Student: The target is 8-oxo-dGTP diphosphatase from Bacillota, with this sequence: MIKVVAAVIRRGQKILICRRPEGKNLAGYWEFAGGKVEEGESKRQALVRECREELGITLSVGAEIFRAVHDYPQYSVDISFFDCTICEGQPVAKEHSRIEWVGADELKDYQFCPADGDLIEILSRGQSGI

The starting minibinder is: GEYEAAERRIEELLEAGKYDEAFLLAQKAMIKYGQEKDKEAVKEIREVASRVVEKYVDANGSAPKEYALDEIYEEAMNQ

The two are predicted to dock like this:
Amino acid sequence: MIKVVAAVIRRGQKILICRRPEGKNLAGYWEFAGGKVEEGESKRQALVRECREELGITLSVGAEIFRAVHDYPQYSVDISFFDCTICEGQPVAKEHSRIEWVGADELKDYQFCPADGDLIEILSRGQSGI
Amino acid sequence: GEYEAAERRIEELLEAGKYDEAFLLAQKAMIKYGQEKDKEAVKEIREVASRVVEKYVDANGSAPKEYALDEIYEEAMNQ
């Protein structure tokens, strides 16, 4: 079981999304910033470390808003998604090919990794509020 | 300048491990000096506030939502 964390980073009514770089599996697909939880760190510590590395920002990590387990032939992935805001820093695409701030109603216009589909539905509906 | 007293007090609170009090004082100082249009004071206080955030993150894993440092700083700078 590989534990992964991802950050749903909000600023105002916008959410930060990131496009996977060339040369990686699913290159060009959009995702939320994050990565594997390493030995000796909590999920929150992993998110802060990953987003510093990937985006150059310090996160405020809020509640876990979604969790999924994906079974593959050689391994399983347990991914936790956290609601986040930015404490400090301006995001830059240090590892991703592109980053964008988008409204929740725009998320369905982007090609996300298939594993994120349920979360995209949740975010698109819950954020509209009417 | 007079903001040096605020900086010294923030650092005392930080060294005592009173992160929330240290950050709150830094926030109040940035608002005050922003209203006075003292951009240098706002910048200096921001640097101390960033150290408070760093120490909090080291101790607790992430920053609290209330530590919206860049948002506070931008508001102070745009007075």
């Amino acid at each position: 079981m590989i534990k992964v964390v991802a950050a749903v980073i909000r600023r105002g009514q916008k959410i930060l999304i990131c496009r996977r770089p060339e040369g990686k599996n699913l290159a060009g697909y959009w995702e939320f910033a994050g990565g594997k939880v390493e030995e000796g760190e909590s999920k929150r510590q992993a998110l802060v470390r990953e987003c510093r590395e990937e985006l150059g920002i310090t996160l405020s990590v809020g509640a876990e808003i979604f969790r999924a387990v994906h079974d593959y032939p050689q391994y399983s992935v347990d991914i936790s998604f956290f609601d986040c805001t930015i404490c400090e820093g301006q995001p830059v695409a240090k590892e991703h090919s592109r980053i964008e701030w988008v409204g929740a109603d725009e998320l369905k216009d982007y090609q996300f990794c298939p594993a994120d589909g349920d979360l995209i539905e949740i975010l698109s509906r819950g954020q509209s509020g009417i | 300048g007079e903001y040096e007293a605020a900086e010294r007090r923030i650092e005392e609170l930080l060294e005592a491990g009173k992160y929330d009090e240290a950050f709150l004082l830094a926030q109040k100082a940035m608002i005050k000096y922003g209203q006075e249009k003292d951009k240098e004071a706002v910048k200096e206080i921001r640097e101390v506030a960033s150290r408070v955030v760093e120490k909090y993150v080291d101790a607790n894993g992430s920053a609290p939502k209330e530590y919206a440092l860049d948002e506070i700083y931008e508001e102070a700078m745009n007075q």

Tutor: All structures and outcomes here are computed rather than measured, with each mutation's effect inferred from a model of the interface.

Student: What happens with A63→Y and A68→I together?

Tutor: That variant is predicted to bind worse than the start. The binder's loop residue A63 makes a backbone-to-backbone hydrogen bond with target L59, bonds to S60, and rests against S60 and C87. Binder A68 only grazes target I86 and C87. The variant has no reliable pose. Tyrosine may be too large for the snug site at 63, but either mutation could be responsible.

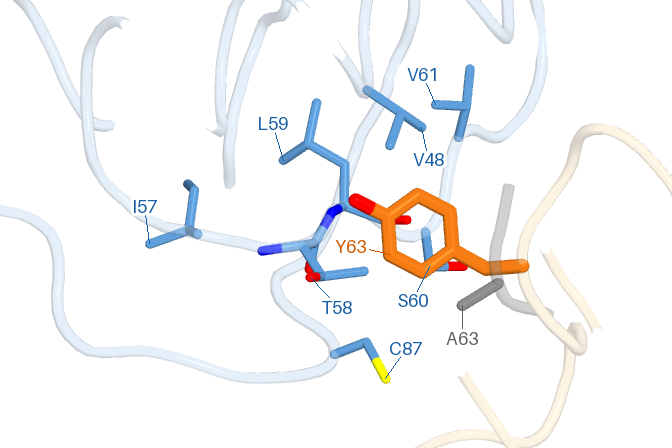
A63→Y, overlaid on the earlier pose near target L59, S60 and C87, with the old side chain gray, the new one orange and target residues blue. In every panel, a dashed line is a polar contact in that particular model; some don't hold up in repeat predictions, and the text doesn't count them.

Student: What about S62→T with L69→A?

Tutor: Predicted affinity is lower than for the start. The binder's S62, in the loop, touches target V61. Its L69, in helix 4, pairs backbones with target C87 and packs against C87 and E88. The variant cannot be placed with confidence. Alanine could keep the backbone bond but would probably give up packing, though the threonine may matter too.

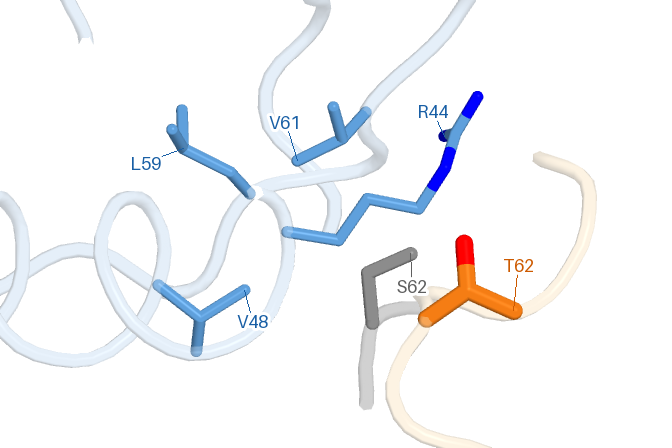
S62→T, overlaid on the earlier pose near target R44 and V61.

Student: And R46→G, in helix 3?

Tutor: It is predicted to bind worse. The binder's R46 forms a salt bridge with target E88, and without it no dependable pose emerges. Glycine removes the positive charge and tends to loosen helices, so both effects may contribute.

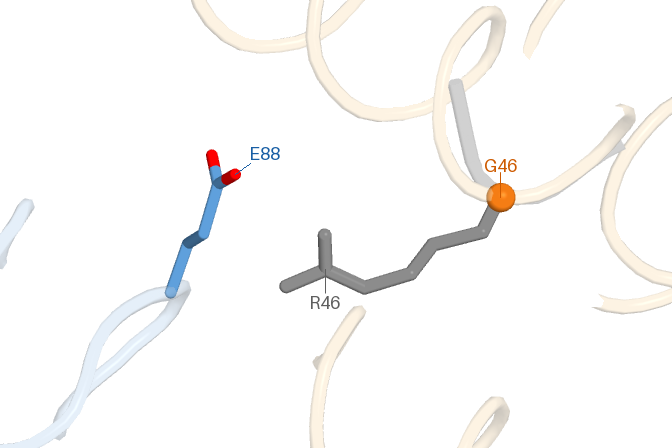
R46→G, shown with target E88.

Student: How does Y67→V with D70→H fare?

Tutor: This pair also gives lower predicted affinity. Binder Y67, in the loop, just brushes target C87. D70, in helix 4, hydrogen-bonds to the backbones of target C87 and G89 and lies against E88, a like charge. Histidine should ease that repulsion, yet the variant's placement is uncertain, and the two mutations cannot be judged separately.

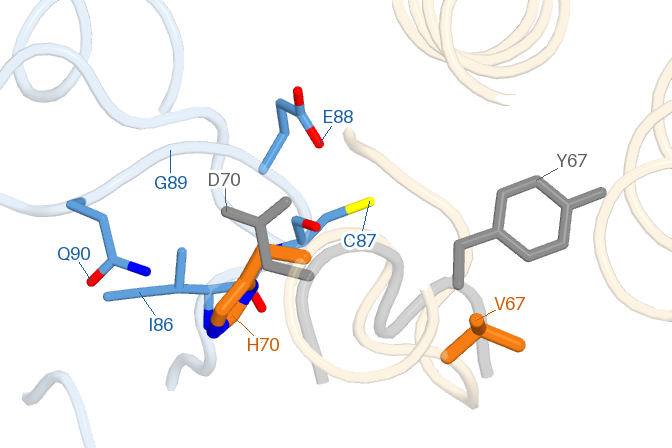
D70→H and Y67→V, shown with target C87, E88 and G89.

Student: What does Y67→D do alone?

Tutor: The variant is predicted to bind worse, and it has no trustworthy pose. Losing tyrosine's faint touch on target C87 hardly explains that. The ring may support the binder's own loop, or an added acid may be unwelcome near target E88.

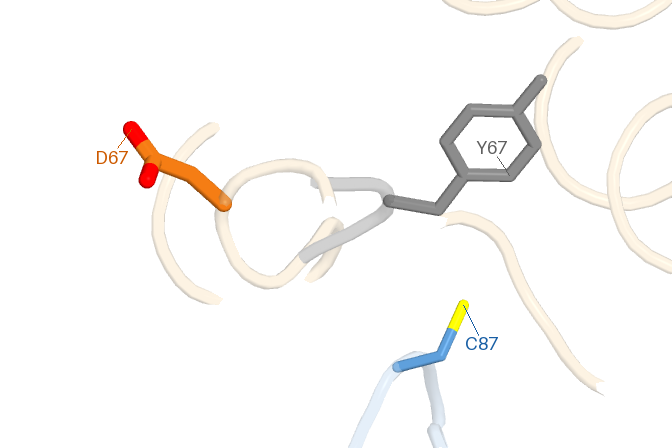
Y67→D, overlaid on the earlier pose beside target C87.

Student: And A68→P, in the same loop?

Tutor: Predicted affinity is far higher, so this becomes the running best. The contacts don't show why: proline grazes target I86 and C87 just as alanine does, and binder A63 even loses its backbone hydrogen bond to target S60. Proline restricts backbone motion, so it may hold the loop in a shape that suits the target just ahead of helix 4.

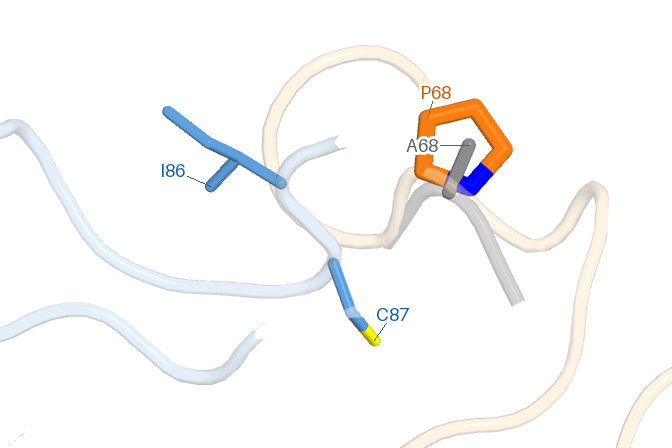
A68→P, shown with target I86 and C87.

Student: With P68 carried forward, what does S50→D do?

Tutor: It is predicted to bind far worse than the running best. The binder's S50, in helix 3, hydrogen-bonds to target E88. Aspartate would replace a hydroxyl donor with a negative charge facing another negative charge, which plausibly explains why no convincing pose remains.

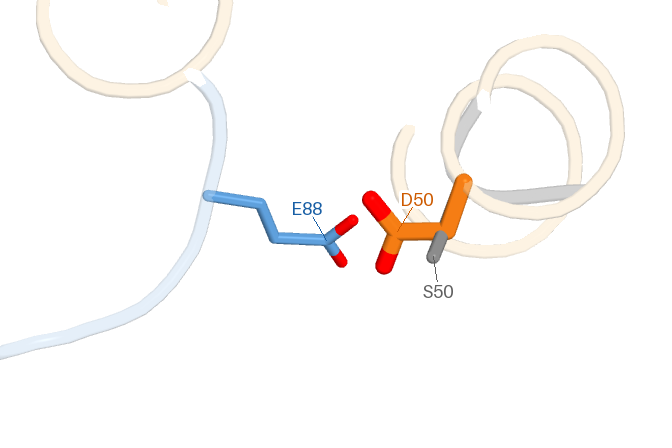
S50→D, overlaid on the earlier pose beside target E88.

Student: What about E54→A together with G61→R?

Tutor: Predicted affinity is much lower, and the pose becomes unreliable. In the running best, binder E54 in helix 3 forms a salt bridge with target R52, which alanine cannot make. Binder G61, in the loop, lightly touches the target helix at R44, Q45 and V48. Arginine there would add bulk and a positive charge near R44. Either mutation could account for the drop.

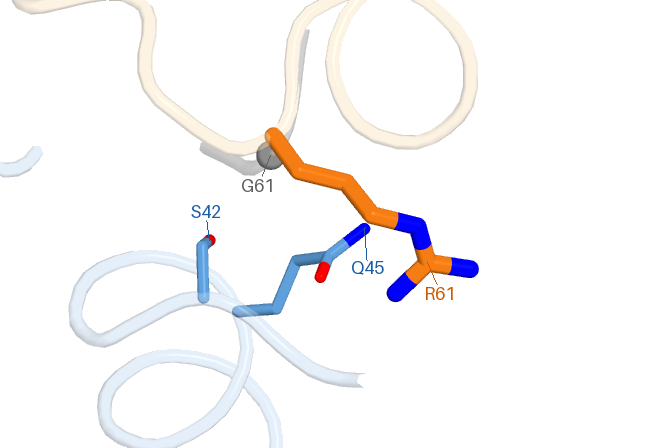
G61→R, overlaid on the earlier pose near target S42 and Q45.

Student: How about P64→S with Y67→W?

Tutor: The variant is predicted to bind far worse, although its contacts at these positions look the same. The binder's serine keeps proline's backbone hydrogen bond to target S60, and tryptophan skims C87 as tyrosine does. Perhaps the loop loses stiffness or accommodates the larger ring poorly, but the contacts don't settle it.

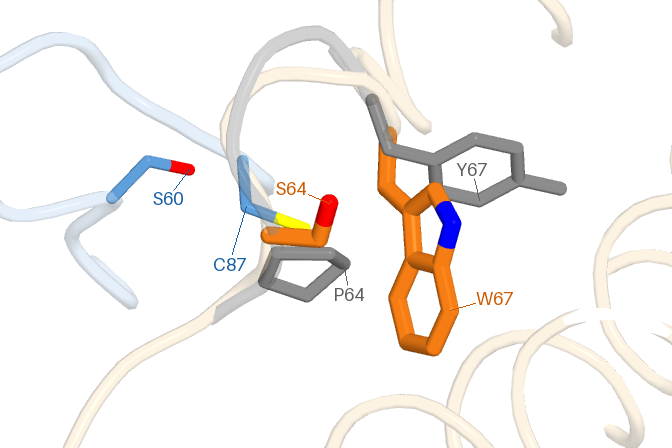
P64→S and Y67→W, shown with target S60 and C87.

Student: What happens with S62→W?

Tutor: Much lower affinity is predicted. The binder's small serine sits against target V61, whereas the tryptophan variant finds no settled pose. The likely inference is that the space between that strand and the neighbouring target helix cannot take a large ring.

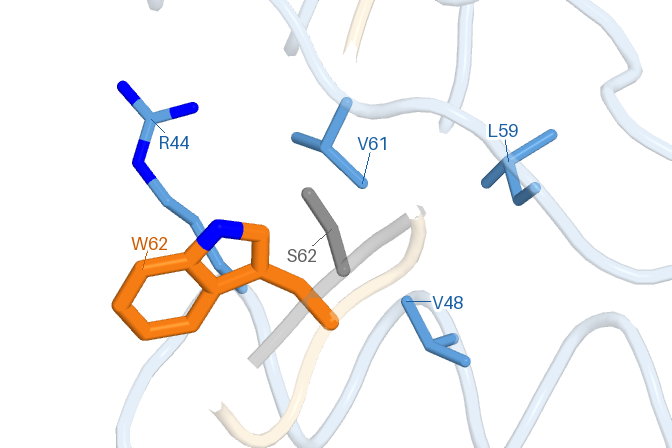
S62→W, shown with target R44, V48, L59 and V61.

Student: And A63→L?

Tutor: That one is predicted to bind far worse, with no dependable pose. Binder A63 pairs its backbone with target L59 while packing against C87. A longer side chain probably pushes the loop away from the strand, spoiling that pairing. The earlier tyrosine variant fits this reading, and here the position is changed alone.

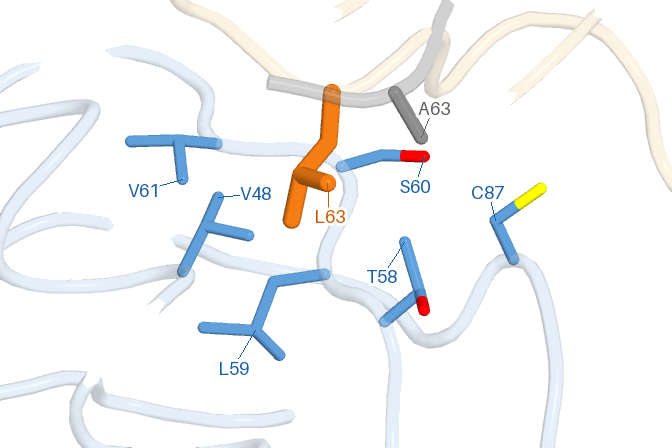
A63→L, overlaid on the earlier pose near target L59, S60 and C87.

Student: What does D70→E do?

Tutor: It is predicted to bind better and becomes the running best. The binder's glutamate keeps the hydrogen bonds to the backbones of target C87 and G89, and its packing extends from E88 to G89 and Q90. The close approach of like charges with E88 disappears, and binder E74 gains a hydrogen bond to target Q90. The extra methylene seems to let the same charge reach a more comfortable spot.

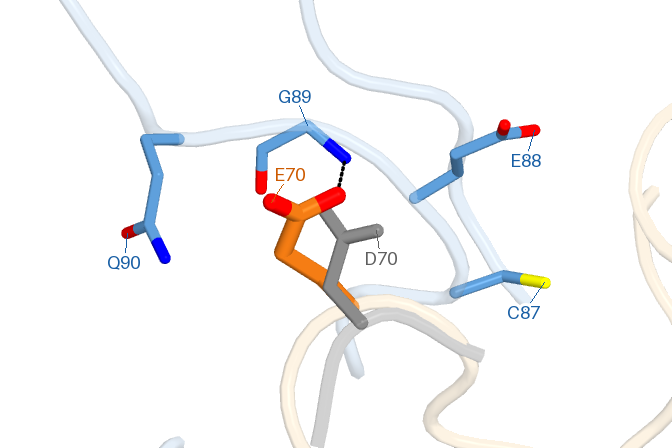
D70→E, shown with target C87, E88, G89 and Q90.

Student: Keeping P68 and E70, what about S62→N with K65→L?

Tutor: Predicted affinity is higher, making this the running best. Binder S62, which by now hydrogen-bonds to target R44, gives way to an asparagine that bonds to the backbone of target V61 and still packs against that residue. Binder K65 scarcely reaches target S60, while leucine rests against it. Nearby, binder A63 gains packing with S60, and P64 with C87. The loop appears to sit more closely along the strand, but neither mutation can take the credit alone.

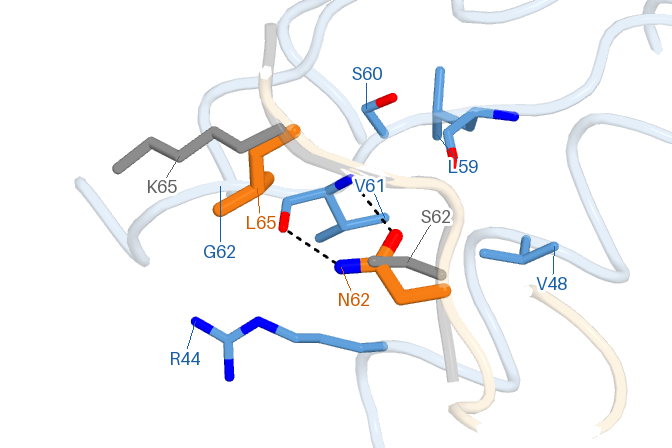
S62→N and K65→L, shown with target R44, S60 and V61.

Student: With those two kept as well, how does P68→Y fare?

Tutor: It is predicted to bind far worse, and the variant cannot be placed reliably. The binder's proline has only glancing contact with target I86 and C87, so little direct packing is at stake. This supports the idea that proline shapes the loop, though tyrosine's bulk could also interfere.

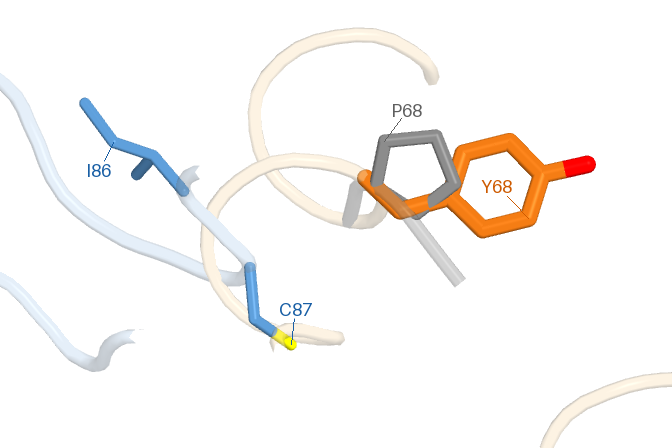
P68→Y, overlaid on the earlier pose near target I86 and C87.

Student: What about G1→S with E15→K?

Tutor: Predicted affinity is about the same, so the running best stands. Binder position 1 is at the chain's tip and position 15 is in helix 1. Neither makes lasting contact with the target, before or after.

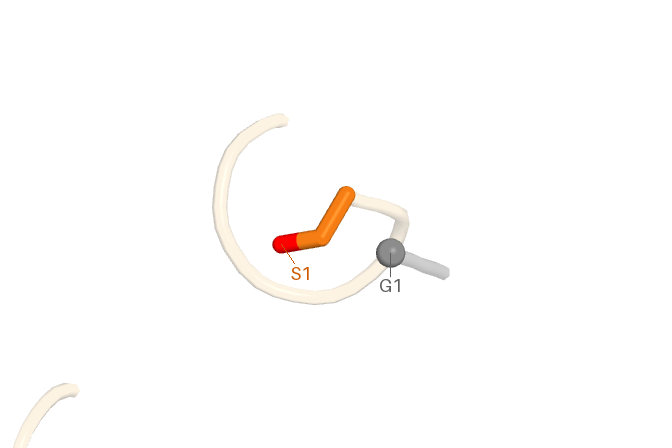
G1→S, with no target residue near enough to draw.

Student: And E15→K alone?

Tutor: The variant is predicted to bind about as well as the running best. Neither the acid nor the lysine steadily touches the target, which probably explains why reversing the charge matters so little. Binder E70 loses its packing against target Q90, with no evident cost.

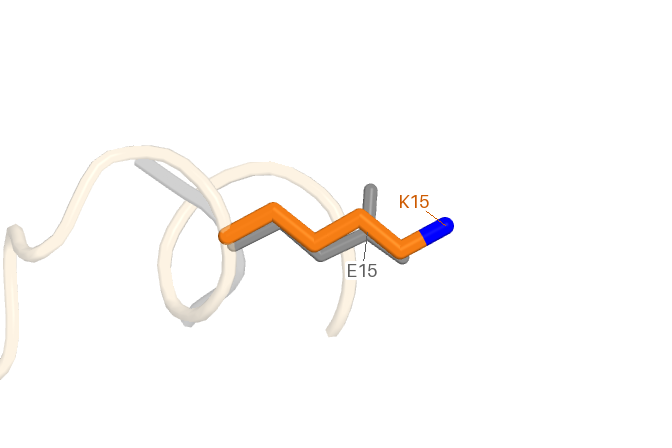
E15→K, with no target residue close enough to show.

Student: What about G1→S alone?

Tutor: Predicted affinity is essentially unchanged. Serine, like glycine, has no steady target contact at this end of the binder, and the mutation is not kept.

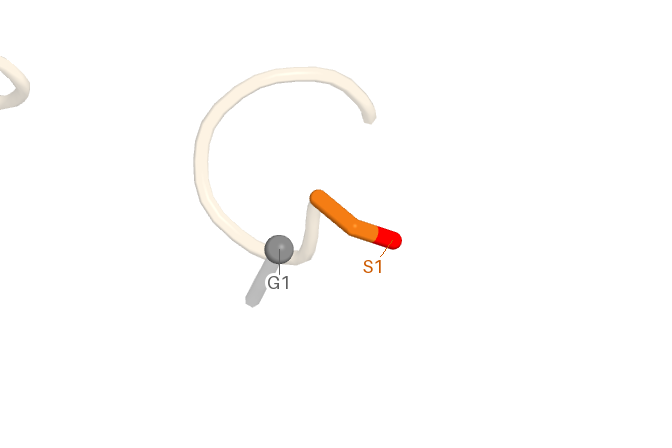
G1→S, with no target residue in drawing range.

Student: Which design is best overall?

Tutor: It is the one with S62→N, K65→L, A68→P and D70→E, which has a confidently modelled interface and is predicted to bind far better than the start. Its sequence is: GEYEAAERRIEELLEAGKYDEAFLLAQKAMIKYGQEKDKEAVKEIREVASRVVEKYVDANGNAPLEYPLEEIYEEAMNQ

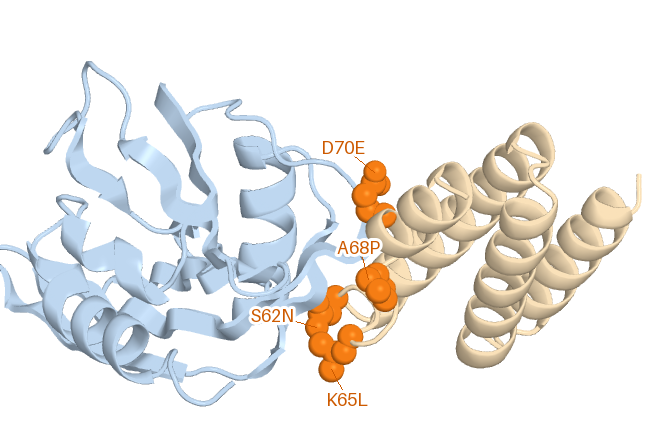
The whole final complex, with the target pale blue, the binder pale orange and the side chains that differ from the start as orange spheres.

Student: So what does this target want from a binder?

Tutor: The predictions favor a binder that lies closely against two stretches of the target, L59 to V61 and C87 to Q90, with much of the hydrogen bonding involving backbone atoms.

Along the first stretch, they favor a small side chain at binder position 63, whose backbone pairs with target L59. A compact polar residue at binder 62 and leucine at 65 are favored as a pair, meeting target V61 and S60. Proline at binder 68 gives the largest predicted gain, probably by shaping the loop. Y67 is worth keeping, and so is P64, although it is only tested alongside another mutation.

Along the second stretch, binder V53 and L69 supply nonpolar packing on target C87, and the backbones of binder 69 and 70 bond to that same residue. Glutamate is favored over aspartate at binder 70, where it reaches target G89 and Q90. Target E88 is best met by a positive charge at binder 46 and a neutral hydrogen-bond donor at 50.

The predictions argue against a large ring at binder 62, added bulk at 63, an acid at 50 or 67, and giving up R46 or P68. Binder positions 1 and 15 make little predicted difference with the mutations tried.